# Mutations in a minibinder against a fibronectin type-III domain-containing protein from Flavobacteriaceae

Target sequence: MKRWILCLSLLCFSCDDITEVEDISEETLVVLAPVNDAVVITNNLTFTWEGVEAAETYHLQIATPNFASAVQIVKDTTLNTTSFATTLNNNSYQWRVRAEKSGYHTTYTTQNFRVEE

Starting binder sequence: GPLDVEVTLKPGESKTVPVFDGKYRVTLSLIESEPKVAELKVKYERDGKEPVFQQRYRIGSPVLMDVENGLKLRISVESFNPKDKAVTLRVTQ

Predicted starting complex, target first:
């Protein structure tokens, strides 16, 4: 009596449902406003950037006059939005923002601007 | 290709400018104007997204900059006309 073993070895298929964290470190974050060298003449500002698809949060900082020679870090905040509104005194500033996901992040995108109420 | 366009708006007016050979579009809206100030709302339709921002700018200030395939887009506030409160914006690429 010959027994047919219908043992079909399932081919090992690639698992398309991966729980790996997406590495966003090579993505570039695009800043929309204020752009470099903008002169904004109100103390109420909105900072706007384009979202990075996989991002969970954004880390935004504002320094006066700039980060390299900062007298003050005026804002240092983590956001889950693509805009941030705040009040700033008249001064020269530098701001930067990066996208973040699970320990990975983009480089900071950095702009200089001035406030002249 | 190259672009150098002036857009003149009175308060309450809007204009849409095609950029990057018509691949993207910028809608410029003048909300308010004063001799030294333009309040602008900008909608930038790019890459299937439409980011919107609104700020008050000094005359002469840049408003929007972008780069696509080595082409640089710049939009800036050029001038104010006191006769009709019109603001002229310059769009270059």
């Amino acid at each position: 009596m010959k027994r047919w073993i219908l043992c079909l070895s399932l081919l090992c298929f690639s698992c398309d449902d991966i729980t790996e964290v997406e590495d966003i470190s090579e993505e570039t974050l695009v800043v929309l406003a204020p752009v470099n060298d903008a002169v904004v003449i109100t103390n109420n500002l909105t900072f706007t950037w384009e979202g990075v698809e996989a991002a969970e949060t954004y880390h935004l900082q504002i320094a006066t006059p700039n980060f390299a020679s900062a007298v003050q870090i005026v804002k240092d905040t983590t956001l889950n939005t693509t805009s941030f509104a705040t009040t700033l005194n008249n001064n020269s500033y530098q701001w930067r923002v990066r996208a973040e996901k699970s320990g990975y992040h983009t480089t900071y995108t950095t702009q200089n601007f001035r406030v002249e109420e | 290709g190259p672009l150098d366009v002036e857009v003149t708006l009175k308060p309450g007016e809007s204009k849409t400018v095609p950029v990057f050979d018509g691949k993207y579009r910028v809608t410029l809206s003048l909300i308010e104007s004063e001799p030294k100030v333009a309040e602008l709302k900008v909608k930038y339709e790019r890459d299937g997204k439409e980011p919107v921002f609104q700020q008050r700018y000094r005359i002469g200030s840049p408003v929007l900059m972008d780069v696509e395939n080595g082409l640089k887009l710049r939009i800036s506030v050029e001038s104010f006309n006191p006769k009709d409160k019109a603001v002229t914006l310059r769009v270059t690429q």

All structures and binding effects described here come from prediction, not measurement.

(1) P51K+R58S changes two binder strand residues whose contacts are unknown, because the starting design has no reliably modelled placement on the target. The pair is predicted to strengthen the interaction greatly, and the variant becomes the working design. Lys51 lies against target Leu32 and hydrogen-bonds to Thr82 and the Trp49 backbone. Ser58 touches target Val39 and Ile41, pairing backbone to backbone with Val39. Removing proline may favor a regular strand while lysine adds polar anchoring, but neither mutation is isolated.

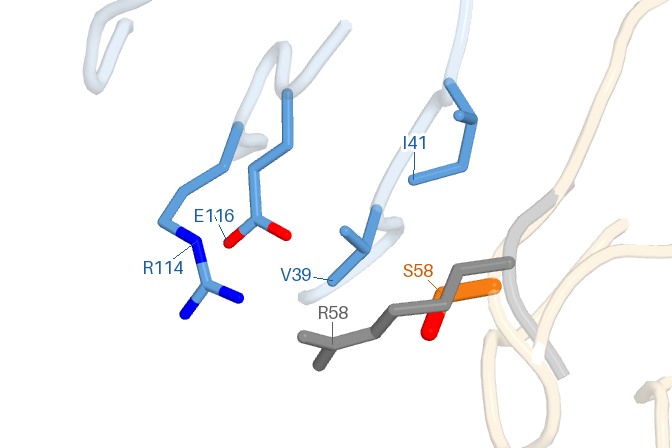
R58S near target Val39, Ile41, Arg114 and Glu116, with the old side chain gray, the new one orange and target residues blue. Throughout, dashed lines are the polar contacts of just the one model drawn; a bond that most other predictions lack is treated as absent in the text.

(2) V37T+L64E+D66E alters binder Val37, which rests on target Ile41; Leu64, which grazes Leu32 and Val35; and Asp66, which touches Leu32 near the similarly charged Glu50. The variant shows much poorer predicted binding and is dropped. No dependable complex emerges. Polar groups facing hydrophobic target residues are a plausible cause, although the three mutations cannot be separated.

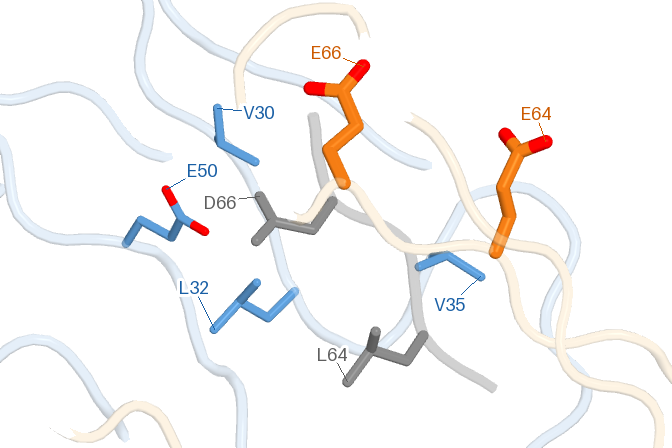
D66E and L64E with target Val30, Leu32, Val35 and Glu50.

(3) K51F+Q55M replaces binder Lys51, with its hydrogen bonds to target Trp49 and Thr82, and Gln55, which touches target Val40 and bonds to the Thr46 backbone. Introduced into the binder, the pair gives a severely compromised predicted affinity and is not kept. The binder's position becomes uncertain. Neither new side chain can reproduce the original hydrogen bonds, which may explain the loss.

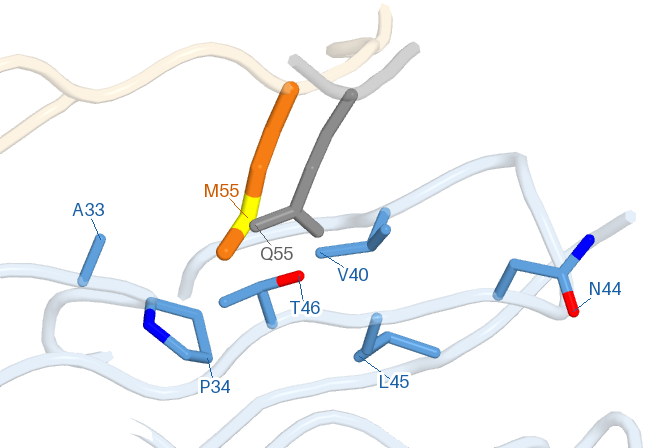
Q55M with target Val40, Asn44, Leu45 and Thr46.

(4) S58N+S61N+P62K affects binder Ser58 and Ser61, both hydrogen-bonded to the target's Val39 backbone, and Pro62, which sits against target Val35, Asp37 and Ala38. Upon these mutations, the complex is expected to form far less readily, and the working design stands. No clear binding mode remains. The binder's compact loop may have little room for larger side chains where it meets the target.

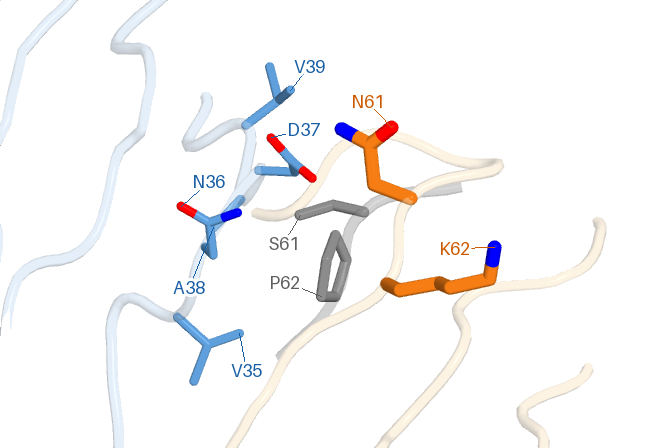
P62K and S61N overlaid on the earlier design's pose, with target Val35, Asp37, Ala38 and Val39.

(5) F53W+L64F enlarges binder Phe53, which lies on target Ala33, Thr46 and Thr48, and Leu64, which only brushes Leu32 and Val35. By prediction, this binder should bind far less avidly than the working design, and it is set aside. It cannot be placed with confidence. Tryptophan may be too bulky for the phenylalanine site, though this pair alone cannot establish that.

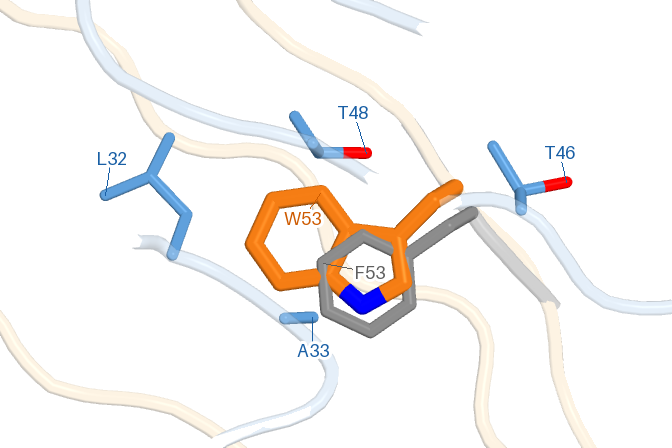
F53W with target Leu32, Ala33, Thr46 and Thr48.

(6) K51L+F53G+Y57D replaces the binder's hydrogen-bonding Lys51, the Phe53 ring on target Ala33, Thr46 and Thr48, and Tyr57, which lightly contacts target Val39, Val40 and Ile41. The combination is predicted to weaken the interaction sharply and is rejected. The model gives no trustworthy arrangement. Losing an amine and aromatic surface probably strips the strand of its grip, and glycine may also loosen the strand itself.

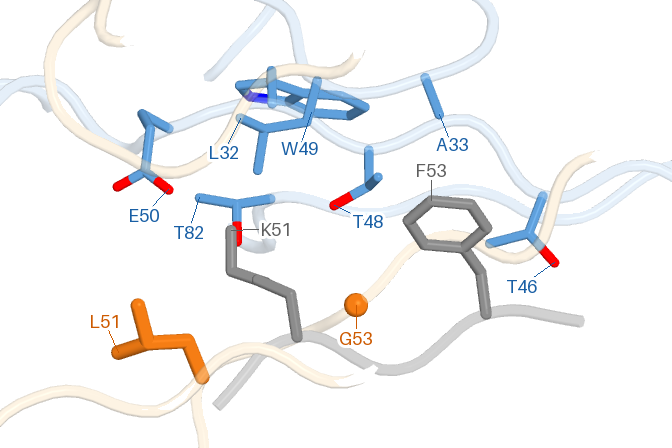
K51L and F53G overlaid on the earlier design's pose, with target Leu32, Ala33, Thr46, Thr48, Trp49 and Thr82.

(7) Y44F+V67A trims binder Tyr44, which contacts target Leu32, and Val67, which skims target Val30. The variant shows far poorer computed binding and is not retained. It has no well-defined complex. The contacts do not explain so large an effect from removing a hydroxyl and shortening a peripheral side chain.

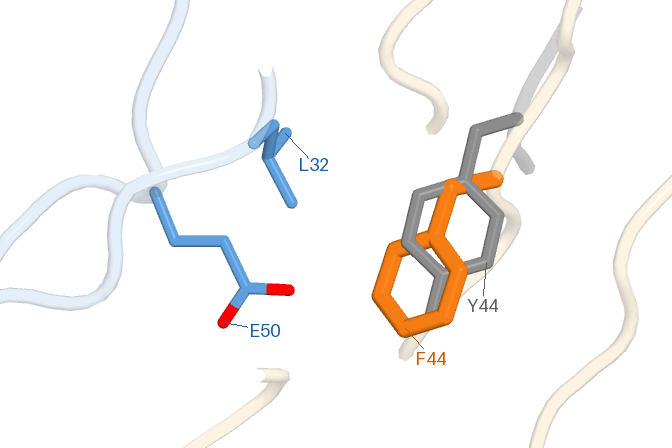
Y44F with target Leu32 and Glu50.

(8) F53Y+S58I+L64E changes binder Phe53 on target Ala33, Thr46 and Thr48, Ser58 on Val39 and Ile41, and Leu64 at the edge of Leu32 and Val35. Together they give a heavily compromised predicted affinity, so the working design is unchanged. Placement is again unreliable. L64E is shared with variant 2, making a charge near target Leu32 a suspect, but the added hydroxyl or the branched isoleucine could also contribute.

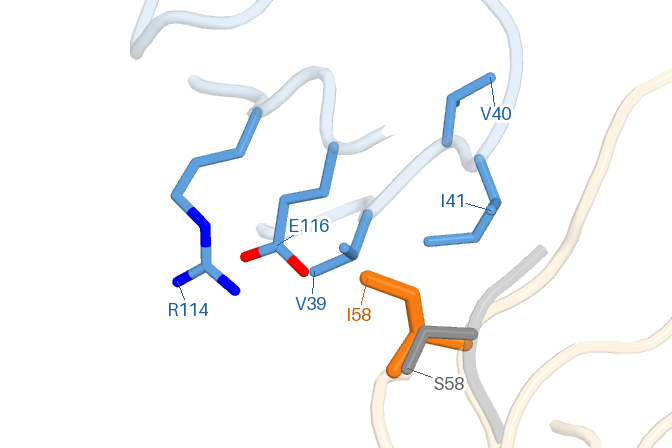
S58I overlaid on the earlier design's pose, with target Val39, Val40 and Ile41.

(9) L64F alone replaces the binder leucine that makes only glancing contact with target Leu32 and Val35. Upon this mutation, the complex is predicted to form far more readily, and the variant becomes the working design. Phe64 now packs against target Leu32, while binder Tyr44 loses its contact there. The larger ring probably covers a hydrophobic surface that leucine scarcely reaches. This result also points to F53W as the likely liability in variant 5.

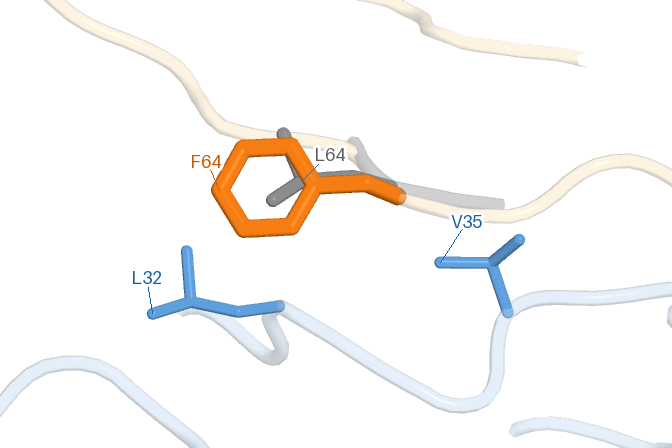
L64F with target Leu32 and Val35.

(10) K51A+R56K+M65L alters binder Lys51, which touches target Leu32 and Thr48 and bonds to Trp49 and Thr82, together with Arg56 and Met65, whose backbones pair with target Ile41 and Leu32, respectively. This binder is expected to bind much less avidly than the working design and is discarded. No convincing complex is found. Alanine lacks the lysine's polar reach. The other mutations preserve the backbone groups, so any effect of theirs presumably comes from side-chain fit.

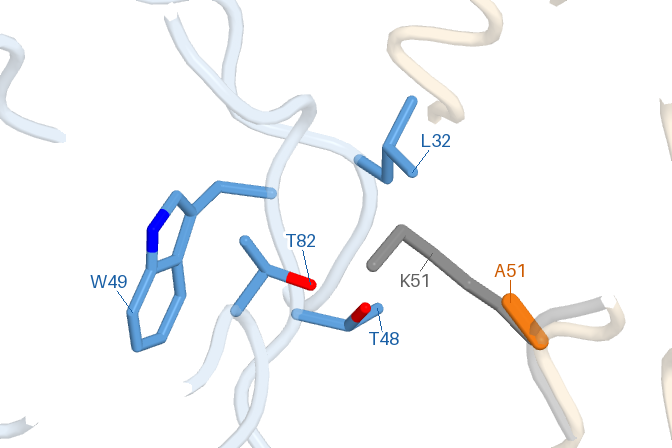
K51A overlaid on the earlier design's pose, with target Leu32, Thr48, Trp49 and Thr82.

(11) S58R+V63I+M65S changes binder Ser58 on target Val39 and Ile41, Val63 in faint contact with Leu32, Ala33 and Val35, and Met65, backbone-paired with Leu32. The set is predicted to strengthen the interaction, and all three mutations enter the working design. The restored Arg58 keeps the serine's contacts and forms a salt bridge with target Glu116, despite the nearby positive charge of Arg114. Ser65 keeps its pairing and adds a hydrogen bond to the target's Val31 backbone. Ile63 remains peripheral, and binder Tyr44 regains contact with Leu32. The new polar interactions plausibly account for the gain, but no mutation can be credited individually.

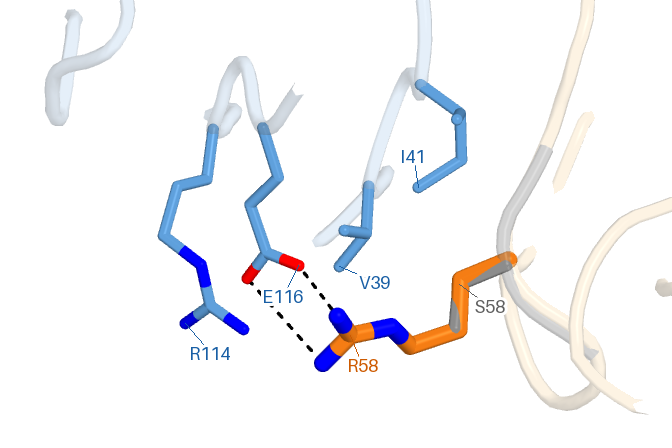
S58R with target Val39, Ile41, Arg114 and Glu116.

(12) K51S shortens the binder lysine that lies along target Leu32 and bonds to Thr82 and the Trp49 backbone. The variant shows poorer predicted binding and is not adopted. Ser51 only grazes target Leu32 and Glu50, and binder Ser65 loses its bond to target Val31. Serine can hydrogen-bond but is apparently too short to reach the lysine's partners.

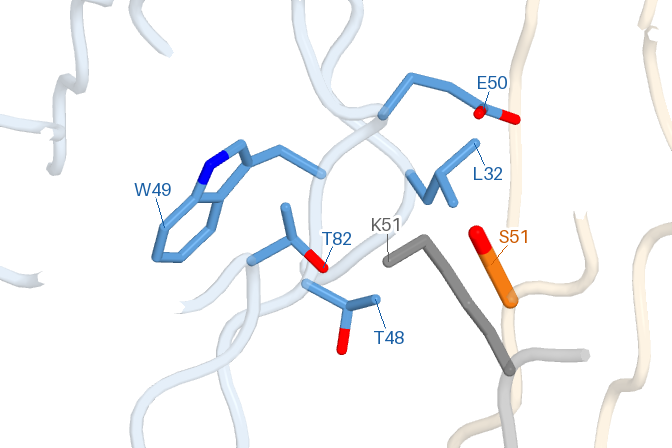
K51S with target Leu32, Trp49, Glu50 and Thr82.

(13) K51R retains the positive charge at the same binder position, where lysine contacts target Leu32, Trp49 and Thr82. Introduced into the binder, it gives a greatly compromised computed affinity, and lysine stays. Arg51 still lies on target Leu32, but the hydrogen bonds to Trp49 and Thr82 disappear, as does that from binder Ser65 to target Val31. Charge alone seems insufficient: the broad guanidinium group may not fit where a compact amine does.

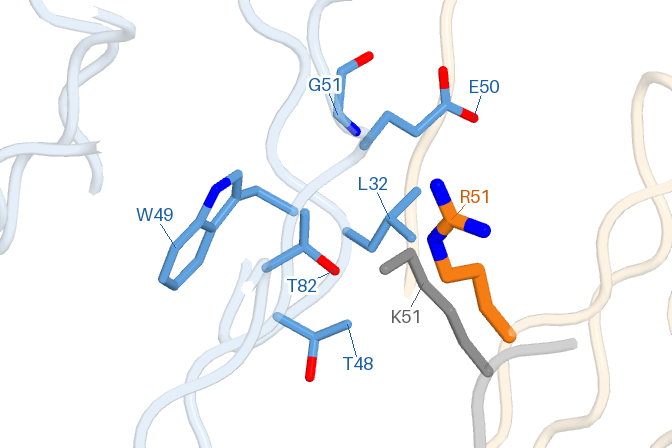
K51R with target Leu32, Thr48, Trp49, Glu50 and Thr82.

(14) Y57D+D66E replaces binder Tyr57, now resting on target Val40, and Asp66, which touches target Leu32 and the similarly charged Glu50. Upon these mutations, the complex is predicted to form much less readily, and neither is kept. The binding mode is no longer resolved. Aspartate is a poor partner for valine, and glutamate could bring its charge closer to Glu50. Either or both may be responsible.

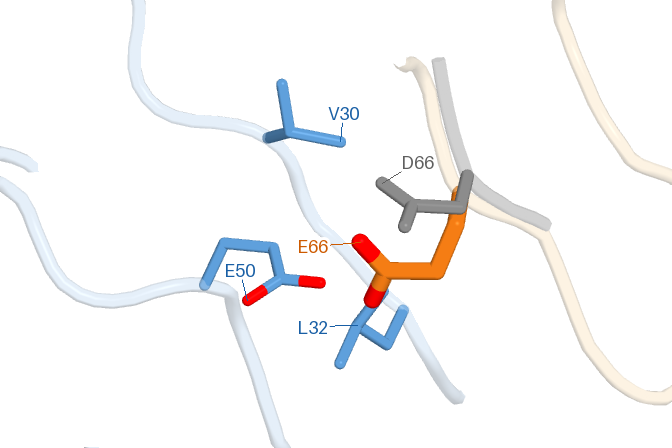
D66E overlaid on the earlier design's pose, with target Val30, Leu32 and Glu50.

(15) P62K alone replaces the binder's loop proline, which nestles against target Val35, Asp37 and Ala38. According to the prediction, this binder should bind far less avidly than the working design, so proline is retained. The variant has no reliable position on the target. The neighboring Asp37 evidently offers lysine too little compensation, suggesting that loop shape matters more than charge. This mutation could by itself explain variant 4.

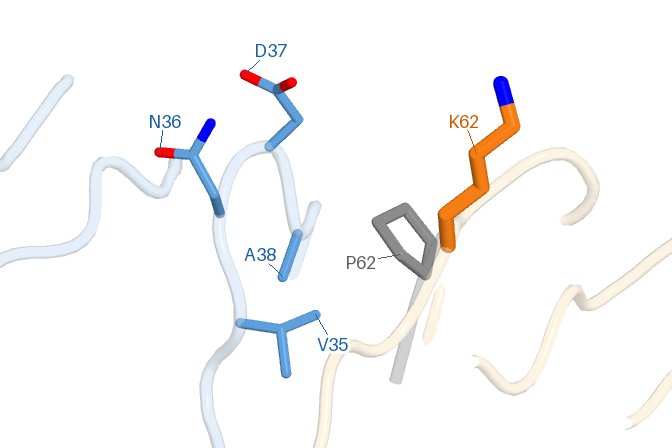
P62K overlaid on the earlier design's pose, with target Val35, Asn36, Asp37 and Ala38.

(16) F64E exchanges the binder ring lying on target Leu32 for a carboxylate. It is predicted to weaken the interaction greatly and is rejected. No credible complex remains. Glutamate probably sacrifices hydrophobic packing and places a charge against a nonpolar surface, consistent with variants 2 and 8.

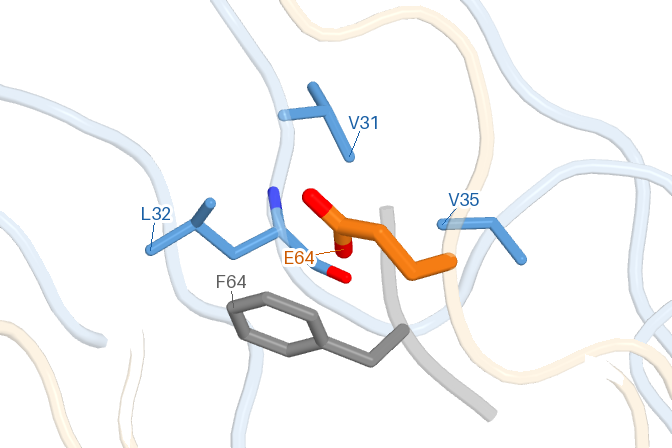
F64E with target Val31, Leu32 and Val35.

(17) P62H puts an aromatic side chain in place of the binder proline that contacts target Val35, Asp37 and Ala38. The variant shows much poorer modelled binding and is dropped. Its placement is uncertain. Histidine and lysine differ chemically yet fare alike, suggesting that proline's compact ring and constrained backbone are what suit this site.

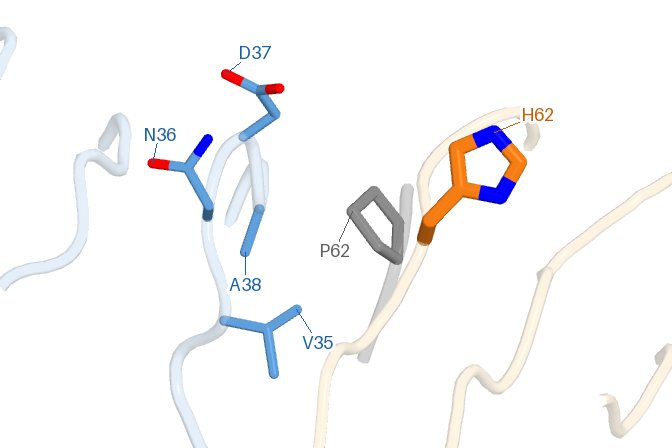
P62H overlaid on the earlier design's pose, with target Val35, Asn36, Asp37 and Ala38.

(18) T27S removes a methyl group from a binder strand residue with no persistent target contact. The predicted affinity is roughly conserved, and the working design keeps threonine. Ser27 likewise makes no steady contact, so this conservative change probably leaves the interface undisturbed.

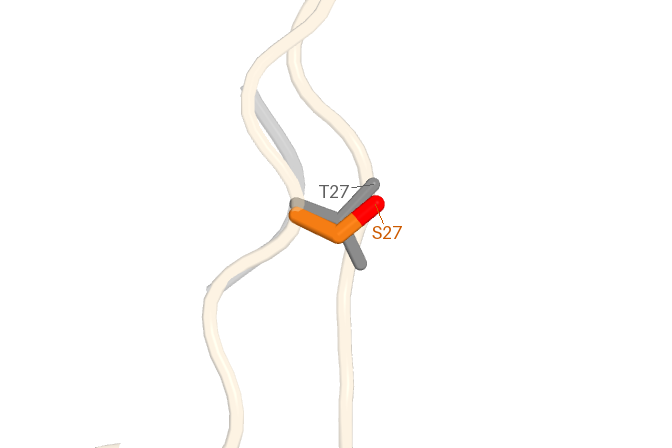
T27S, with no target residue close enough to be drawn.

(19) K51A alone truncates the binder lysine that touches target Leu32 and hydrogen-bonds to Trp49 and Thr82. Upon this mutation, the complex is expected to form less readily, and the variant is not kept. Ala51 scarcely reaches Leu32 and makes neither bond. Binder Gln55 gains a bond to the target's Thr46 backbone, apparently without making up the loss. The milder decline suggests that R56K or M65L contributes in variant 10, although the backgrounds differ.

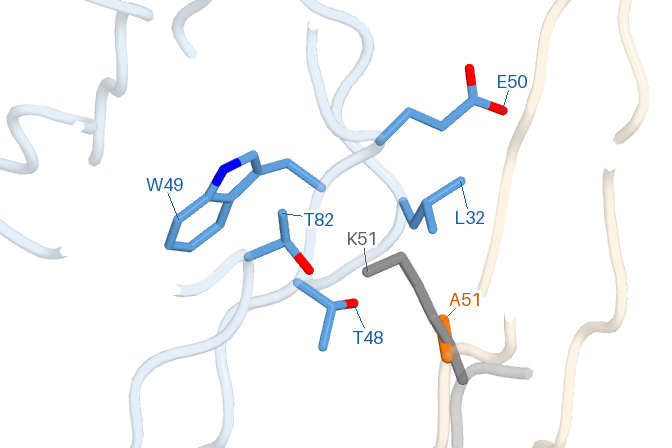
K51A with target Leu32, Thr48, Trp49 and Thr82.

The best design overall is variant 11, which differs from the start by P51K+V63I+L64F+M65S. It has a confidently modelled interface and far better predicted binding than the starting design.

Final binder sequence: GPLDVEVTLKPGESKTVPVFDGKYRVTLSLIESEPKVAELKVKYERDGKEKVFQQRYRIGSPIFSDVENGLKLRISVESFNPKDKAVTLRVTQ

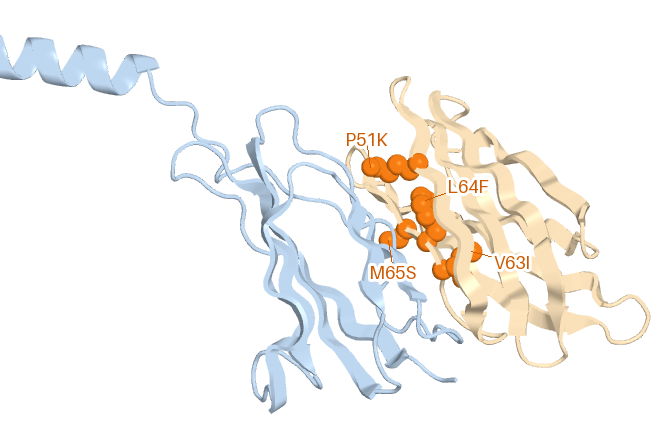
The final complex, with the target pale blue, the binder pale orange and side chains that differ from the start as orange spheres.

The predictions favor a binder that pairs its backbone with the target's loop residues, through binder positions 56, 58 and 65 to target Ile41, Val39 and Leu32, respectively. Around that pairing they favor nonpolar cover: binder Phe64 and Tyr44 on target Leu32, Phe53 on Ala33, Thr46 and Thr48, Tyr57 on Val40, and Val37 on Ile41.

The clearest single-mutation evidence supports an aromatic ring at binder position 64, a rigid proline at 62, and lysine at 51, whose length and amine appear suited to target Trp49 and Thr82. The final model also contains hydrogen bonds from binder Ser61 and Ser65 to the target backbone, and salt bridges from binder Arg46 and Arg58 to target Glu50 and Glu116. Their separate contributions are untested.

The predictions disfavor glutamate at binder position 64, lysine or histidine at 62, and either a short side chain or arginine at 51. On weaker evidence from combined mutations, they also discourage replacing Phe53, putting an acid at 57, or lengthening Asp66 beside target Glu50.